# Designing a minibinder for an AraC-type DNA-binding protein

The target was an AraC-type DNA-binding protein from *Asanoa hainanensis*.

Target sequence: MESADQYSPDDAKGLAQVLVDLVVSVLAQFDAASDAQHRLLHLKALDFIENHLTDPGLTPEGVAAAQSVSLRYLQMLFREQGWTIAGLIRQRRLERCRRELCEDTFRRRSVAAIGARWGFGDAAAFSRAFKRAFGTPPGEYRQRHATR

Starting binder sequence: SILFDKAKQLIKVLRKFIDSLPDSDELKKYKKQLREDKDELEELVEEGSDDNKKPIVEIFKKVFDVYIPIFIPIN

Here is the predicted structure of the unmutated complex.
């Protein structure tokens, strides 16, 4: 349990979580609109995905279990936003790859190594998925957008 | 009532949350608006009337719909 009197980056995250939980509990109890509960559940699922992107065991089933809801219900919420859960996991992994491709710290890593770090074991498949998502192959993307 | 107790908790959490936010020109307007809504919530709770329950719930809803997306982005 985190101390309420300490304001580190982790404590700021804890305070935000307390705020969200408090607001959602009140709206669930005192507001007829279920939209707030759906938005919170979607946001919590997104946060879980973001924090587990490198975990090869990350699956839509695991995301739903972590939120204590059925996969069918969570998938319905994601489809309302235009996504499958699996598709969103892939998109978020591609975004992390894109970010690392633009950082000087990772300049010497191969494109394939960056893809593999985020769960793309097939370099050709990674390149095609990246191009589909961002319009250019990852090597070309790095050349165009690298610092300096 | 339970709602008024939760509103008191929100006031305490919001006070700490606002203090934790950076002082930037970009966020200054939203911090001011959030502080004003917190002050309104304090007034509604202090009055304690059952007629204030609806406005209290609307402030909770505004925190969820307006301020959380601004200050607590997930993506």
């Amino acid at each position: 349990m985190e101390s309420a009197d300490q304001y580190s980056p982790d404590d700021a995250k804890g305070l935000a979580q307390v705020l969200v939980d408090l607001v959602v509990s009140v709206l669930a109890q005192f507001d007829a609109a279920s939209d707030a509960q759906h938005r919170l559940l979607h946001l919590k699922a997104l946060d879980f995905i973001e924090n587990h992107l490198t975990d090869p065991g990350l699956t839509p089933e695991g995301v739903a279990a972590a939120q204590s809801v059925s996969l069918r219900y969570l998938q319905m919420l994601f489809r309302e936003q235009g996504w499958t859960i699996a598709g969103l996991i892939r998109q978020r992994r591609l975004e992390r790859c894109r970010r690392e491709l633009c950082e000087d710290t990772f300049r010497r890593r191969s494109v394939a190594a960056i893809g593999a770090r985020w769960g793309f074991g097939d370099a050709a498949a990674f390149s095609r998925a990246f191009k589909r998502a961002f319009g250019t192959p990852p090597g070309e993307y790095r050349q165009r957008h690298a610092t300096r | 009532s339970i709602l008024f107790d939760k509103a008191k908790q929100l006031i305490k959490v919001l006070r700490k949350f606002i203090d934790s936010l950076p002082d930037s020109d970009e966020l200054k307007k939203y911090k001011k608006q959030l502080r004003e809504d917190k002050d309104e919530l304090e007034e509604l709770v202090e009055e304690g009337s059952d007629d204030n329950k609806k406005p209290i719930v609307e402030i909770f809803k505004k925190v969820f719909d307006v301020y959380i997306p601004i200050f607590i982005p997930i993506n």

None of these binders was made or assayed; all structures and binding effects are predictions.

## The ends of the binder

The first mutant, I72V, left predicted binding essentially unchanged. In helix 3 of the binder, Ile72 lay against target Ala16, and valine kept that contact despite being one carbon smaller. The starting design remained the baseline.

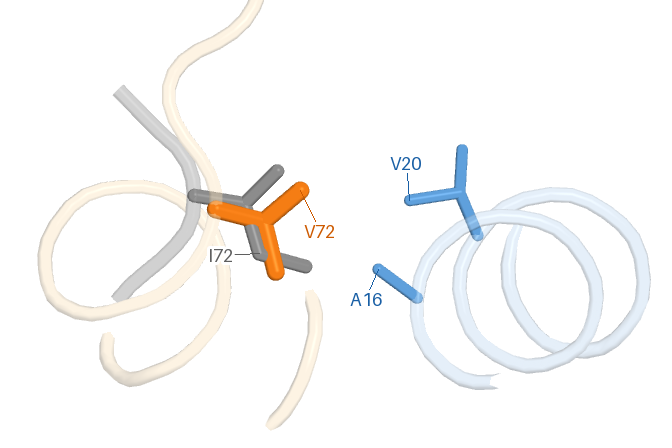
I72V near target Ala16 and Val20, with the old binder laid onto the new pose; the old side chain is gray, the new one orange and the target's residues blue. Here and below, any dashes link polar atoms that lie close in one sampled model; a bond that most other predictions lack is treated as absent in the text.

Combining I2L with N75D also made no appreciable difference to computed binding. At the start of helix 1, leucine met target Phe30 as isoleucine had. Binder position 75, in the terminal loop, had no lasting contact as either asparagine or aspartate. Neither substitution was kept.

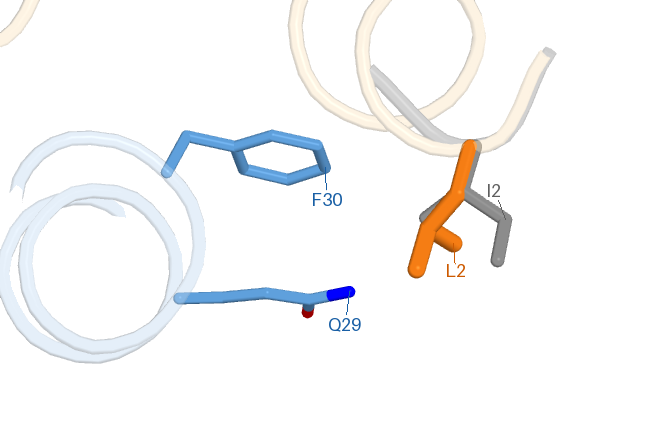
I2L near target Gln29 and Phe30, with the old binder laid onto the new pose.

## The hydrophobic face from target Leu19 to Phe30

L14W was predicted to destabilize the complex and was discarded. Leu14 in helix 1 had rested on target Leu19, whereas the mutant could not be placed reliably on the target. The indole ring may have been too bulky for the site.

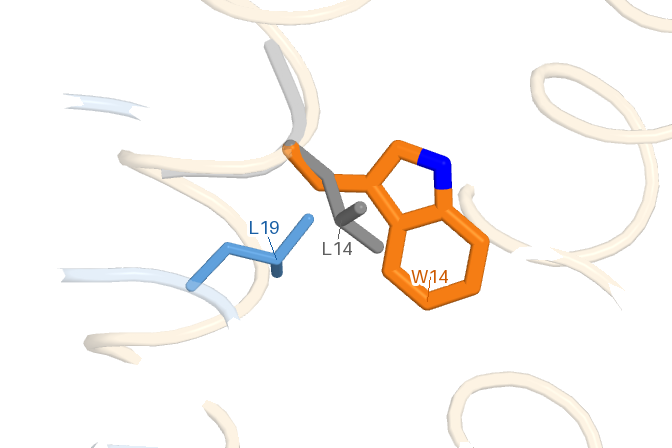
L14W beside target Leu19, with the mutant laid onto the earlier pose.

The double mutant L3R and F60Y was a poorer predicted binder. Binder Leu3 had touched target Phe30, and Phe60 in helix 3 had covered target Val23, Val26 and Leu27. Both substitutions brought polar groups to nonpolar contacts, a plausible cost, but no dependable binding geometry emerged to show which mattered.

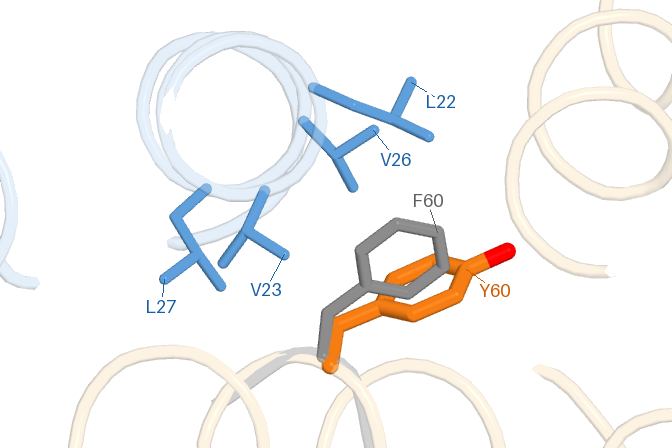
F60Y with target Leu22, Val23, Val26 and Leu27, the mutant laid onto the earlier pose.

Computed binding went down with L3F, F17V, S20D and F60L together. Binder Phe17 had lain against target Leu19, and shrinking both it and Phe60 may have uncovered hydrophobic surface. The mutant also enlarged the residue facing target Phe30 and put a charge where Ser20 had grazed target Leu15. Its placement was uncertain, and the effects could not be separated.

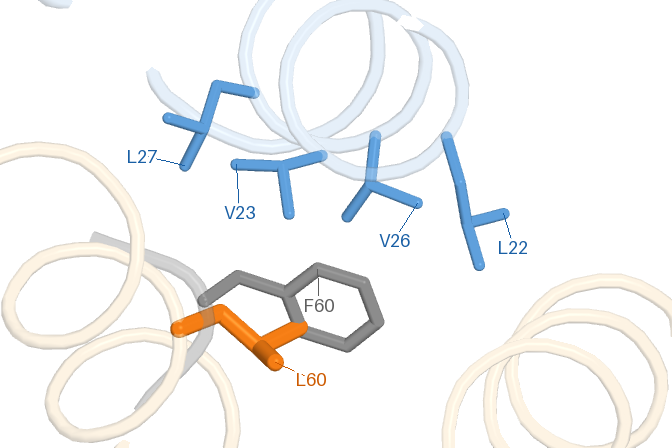
F60L with target Leu22, Val23, Val26 and Leu27, the mutant laid onto the earlier pose.

V13W made the design less likely to bind, by the model. Val13 in helix 1 had fitted against target Val18 and Leu19, but tryptophan gave no well-defined complex. As at binder position 14, crowding was a reasonable explanation.

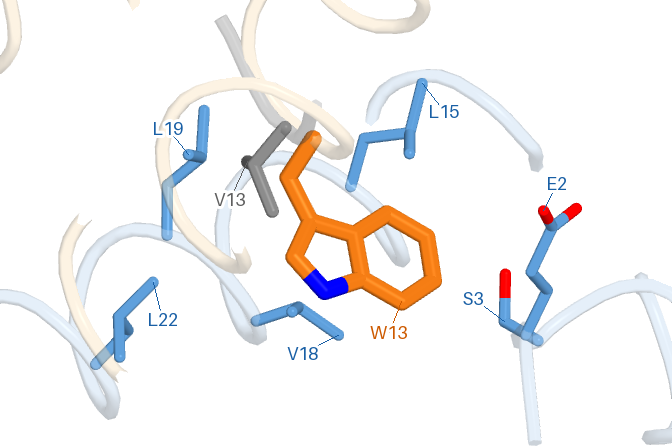
V13W among target Glu2, Ser3, Leu15, Val18, Leu19 and Leu22.

With L3Y, L10F, D65E and I72V, predicted binding was reduced. Aromatic rings replaced the leucines facing target Phe30 and Leu22, and the acid paired with target Arg39 grew longer. The new contacts could not be trusted, but I72V had been neutral alone, so suspicion fell on the other substitutions. The starting design was still the baseline.

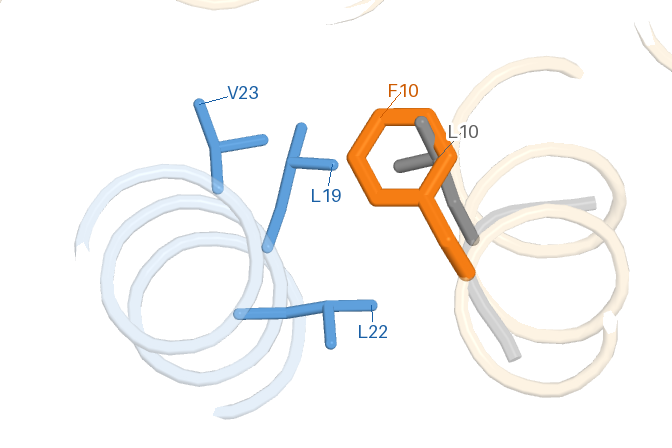
L10F with target Leu19, Leu22 and Val23, the mutant laid onto the earlier pose.

## Helix 3 and its neighbors in helix 1

F71Y was predicted to stabilize the complex and became the baseline. Binder Phe71 had made no consistent contact, whereas tyrosine reached target Ala12 and Ala16. The binder shifted, bringing its Phe17 to target Leu15, Ser20 to target Ala12 and Ile68 to target Leu19, while Ile72 left target Ala16. The added hydroxyl thus seemed to favor a different seating, although no hydrogen bond appeared to explain why.

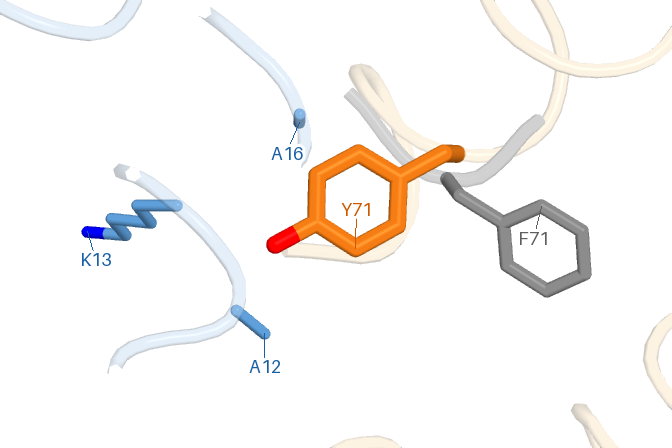
F71Y near target Ala12, Lys13 and Ala16, with the old binder laid onto the new pose.

Adding F17Y and F64W lowered computed binding, and the pair was dropped. Binder Tyr17 retained the contacts with target Leu15, Ala16 and Leu19. Trp64 kept target Val23, Val24 and Leu27 but exchanged Arg39 and Leu43 for His38, Met76 and Leu77. The binder moved, and its Tyr71 and Ile68 lost their recently gained contacts, suggesting that the larger ring had disturbed the seating.

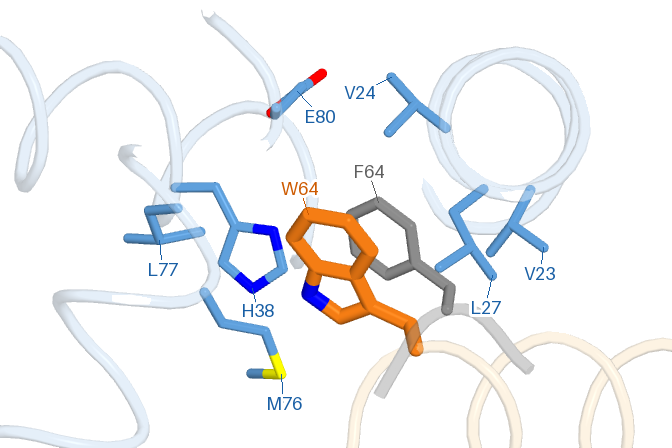
F64W among target Val23, Val24, Leu27, His38, Met76, Leu77 and Glu80.

The mutant carrying V13I, S20A, I68L and P69K was a better predicted binder, and all four substitutions were carried forward. In helix 1, Ile13 still met target Val18 and Leu19, and Ala20 still met target Ala12. As the binder shifted, its residue 68 went from target Leu19, Val20 and Leu43 to Arg39, His42 and Leu43. Lys69 reached target Gln81, where proline had lacked a steady partner.

Binder Lys61 also gained a salt bridge to target Asp35, while some contacts lapsed, including that of Leu14 with target Leu19. Alanine and lysine generally suit helices better than serine and proline, which may have helped, but no single substitution could be credited.

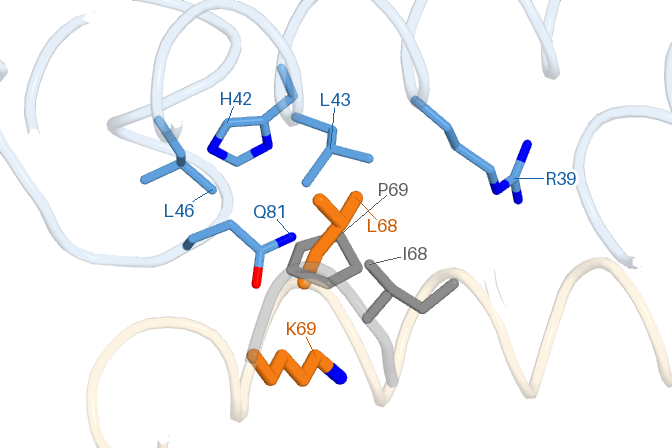
I68L and P69K near target Arg39, His42, Leu43, Leu46 and Gln81, with the old binder laid onto the new pose.

L10F, V57L, L68Q and I72H together reduced predicted binding and were not kept. Binder Phe10 spread from target Leu22 onto Leu19 and Val23, and Leu57 settled against target Phe30. However, Gln68 only brushed target Arg39 and Leu43, and residue 72 moved from target Leu88 and Arg92 to Leu43, Leu46 and Asp47. In the shifted complex, Lys61 lost its bridge to target Asp35. Making helix 3 more polar may have cost more than the added contacts repaid.

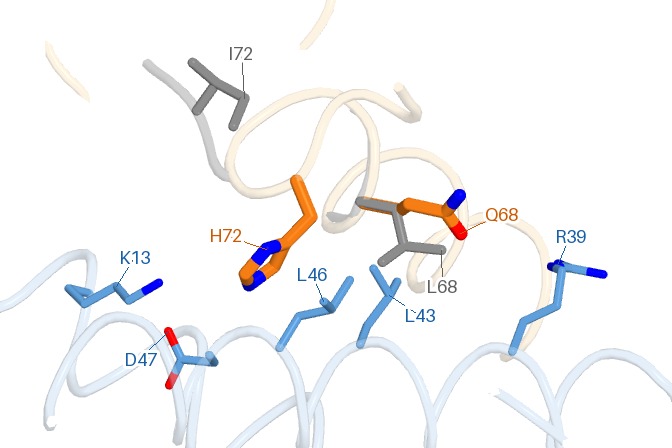
I72H and L68Q near target Lys13, Arg39, Leu43, Leu46 and Asp47, with the old binder laid onto the new pose.

## The patch around target Leu15

Computed binding went up with K16L and F17Y, and this mutant became the baseline. Binder Leu16 met target Leu15 as lysine had, but with a wholly nonpolar side chain. Tyr17 added target Ala12 to its contacts with Leu15, Ala16 and Leu19. Farther away, binder Phe64 traded target Val24 for Val20, and Ile72 gained target Trp83 and a backbone hydrogen bond to target Arg92.

Fuller coverage of this hydrophobic patch was a plausible cause, although neither substitution was tried alone. The result also suggested that F64W had been the liability when paired earlier with F17Y.

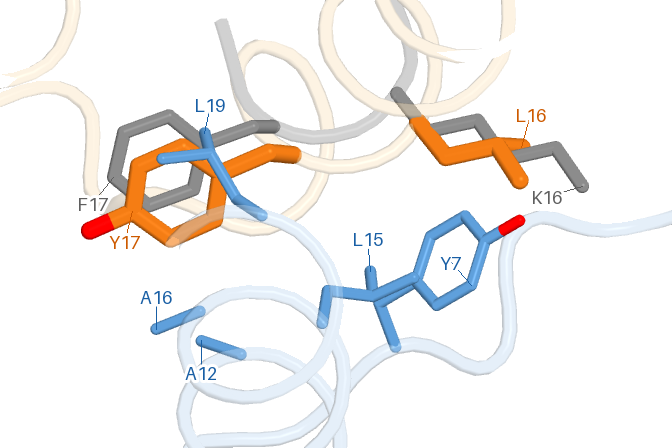
F17Y and K16L with target Tyr7, Ala12, Leu15, Ala16 and Leu19.

I13M left predicted binding about the same and was not adopted. Methionine kept target Val18 and exchanged Leu19 for Leu15, apparently an even trade of hydrophobic partners. Binder Glu26 also came near the like-charged target Glu95, without an evident net penalty.

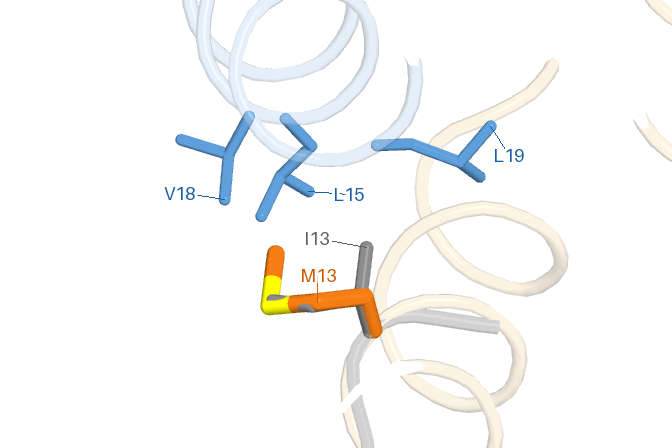
I13M with target Leu15, Val18 and Leu19.

The D19G and E26D mutant was about as likely to bind as the baseline, by the model. These binder positions, in helices 1 and 2, had no persistent target contact before or after, which probably explained the indifference. The baseline was retained.

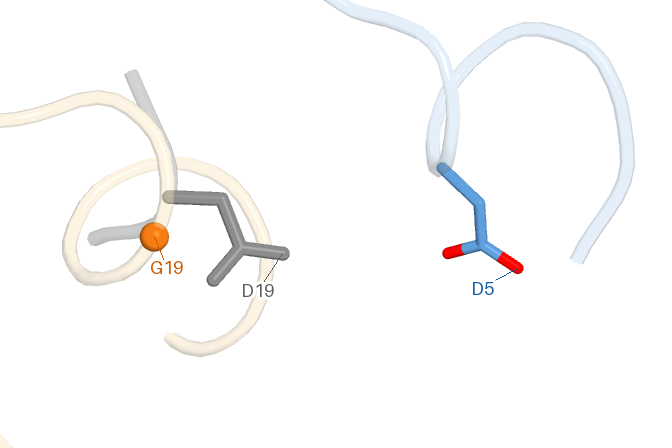
D19G shown with target Asp5.

## The center of the interface and its margins

Y17E with F64L was predicted to destabilize the complex greatly. Binder Glu17 lost target Ala12 and placed a carboxylate against the nonpolar target Leu15, Ala16 and Leu19, where shedding water would be costly. Leu64 kept target Arg39 and Leu43 but left Val20 and Val23 for Leu27 and Leu40. The bridge from binder Lys61 to target Asp35 also disappeared. Either lost ring could have contributed, and the mutant was rejected.

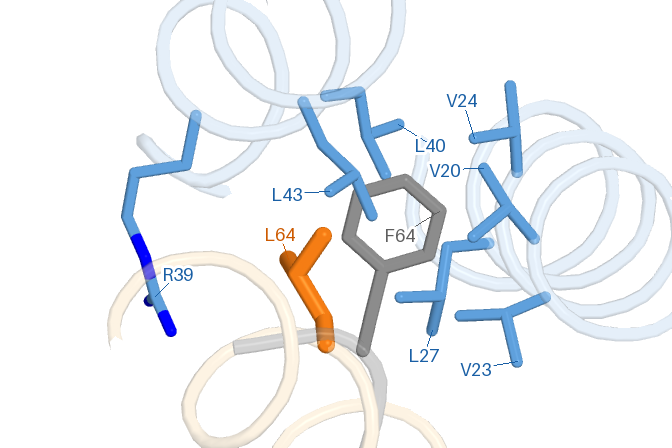
F64L among target Val20, Val23, Val24, Leu27, Arg39, Leu40 and Leu43.

The combination of L10Y, D65W, K69N and P73W gave a far poorer predicted binder. Tyr10 brought a polar hydroxyl toward target Leu19, Leu22 and Val23, while Trp65 gave up the salt bridge with target Arg39 and lay against target Gln81. Asn69 lost lysine's light touch on that glutamine, and Trp73 made a backbone hydrogen bond to target Arg99, which proline had only skimmed. The lost charge pair and the polar ring were plausible causes, though neither was isolated.

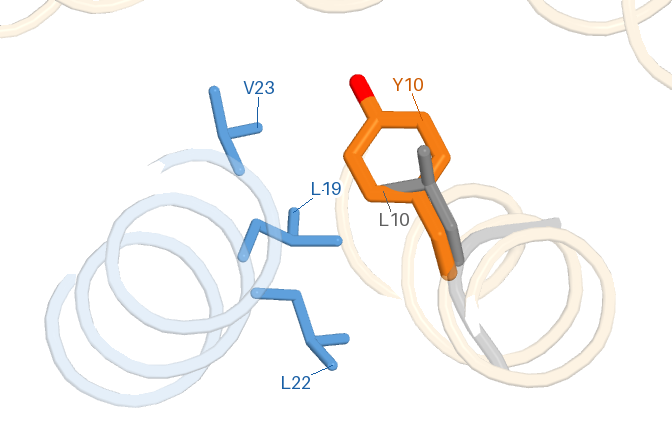
L10Y with target Leu19, Leu22 and Val23.

Computed binding held roughly steady with L3A and K61P, and the baseline stood. Binder Ala3 still reached target Phe30. Pro61 kept target Leu27 but lost the contact with target Arg39 and the salt bridges to target Asp31 and Asp35. Those bridges may have contributed little, as is common when charges can be solvated instead, although the two substitutions could have offset each other.

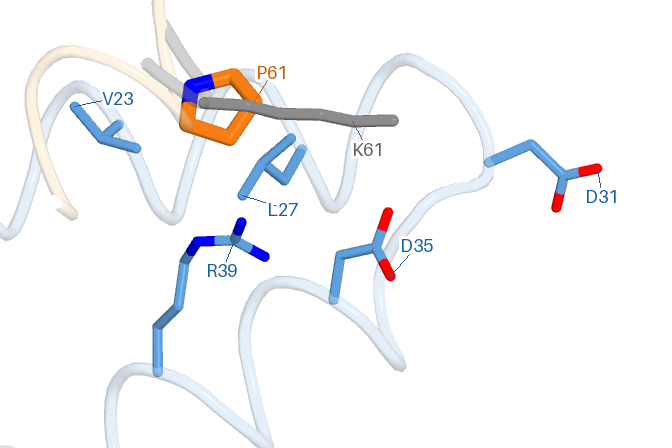
K61P with target Val23, Leu27, Asp31, Asp35 and Arg39.

S24I had no clear effect on predicted binding and was not kept. Neither serine nor isoleucine in this binder loop engaged the target, so the added hydrophobic surface had no partner.

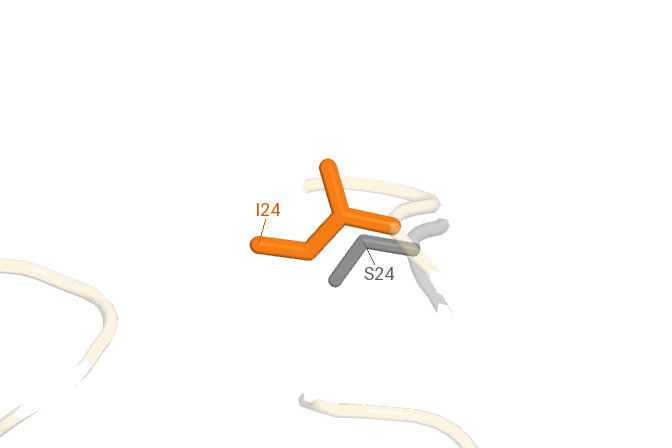
S24I, with no target residue close enough to be drawn.

L10K sharply reduced predicted binding. Lysine still touched target Leu22 as leucine had, but along helix 1, Lys6 lost target Leu22 and Val26, and Ile2 lost target Phe30. Binder Lys53 and Val57 met that phenylalanine instead. A charge on this hydrophobic face probably loosened the start of the helix, and the substitution was rejected.

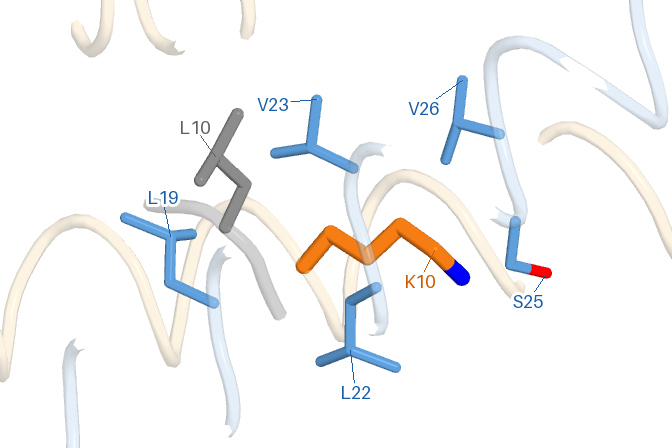
L10K with target Leu19, Leu22, Val23, Ser25 and Val26.

## The interface as a whole

The best design carried V13I, K16L, F17Y, S20A, I68L, P69K and F71Y. It was a far better predicted binder than the starting design, and its interface was modelled with confidence.

Final binder sequence: SILFDKAKQLIKILRLYIDALPDSDELKKYKKQLREDKDELEELVEEGSDDNKKPIVEIFKKVFDVYLKIYIPIN

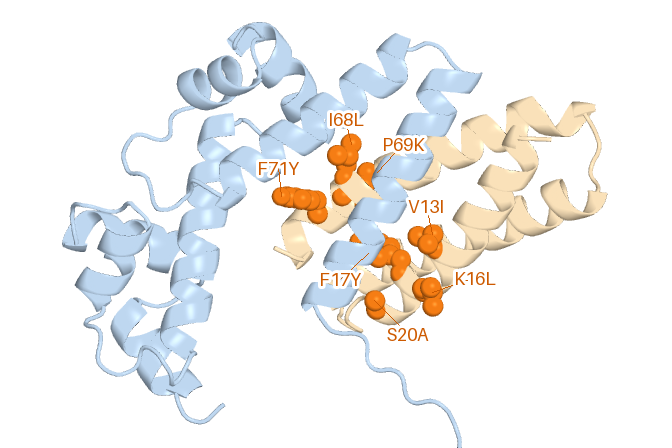
The final complex, with the target pale blue, the binder pale orange and the side chains that differ from the start as orange spheres.

The predictions favored a largely nonpolar binder face along the target helix from Ala12 to Phe30. Helix 1 supplied leucine at position 10, a medium-sized hydrophobic residue at 13 (isoleucine or methionine), and Leu16, Tyr17 and Ala20 around target Ala12 and Leu15. In helix 3, Phe60 and Phe64 together covered target Val20, Val23 and Val26. Every mutant replacing either ring had lower computed binding, though each also carried other substitutions.

Farther along, the favored design gathered binder Tyr67, Leu68 and Tyr71 around target Leu43. Tyr71, from the only substitution that improved predicted binding by itself, ended with a hydrogen bond to target Asp47. Binder Ile72 lay against target Trp83 and Leu88, Asp65 paired with target Arg39, and Asn75 made backbone hydrogen bonds to target Arg92, Arg96 and Arg99.

The predictions argued most directly against lysine at binder position 10 and tryptophan at 13 or 14. Less directly, they disfavored aromatic residues at 10, an acid at 17, polar residues at 68 and 72, and replacement of Asp65. Binder positions 19, 24 and 26 tolerated the changes tried but offered no predicted gain.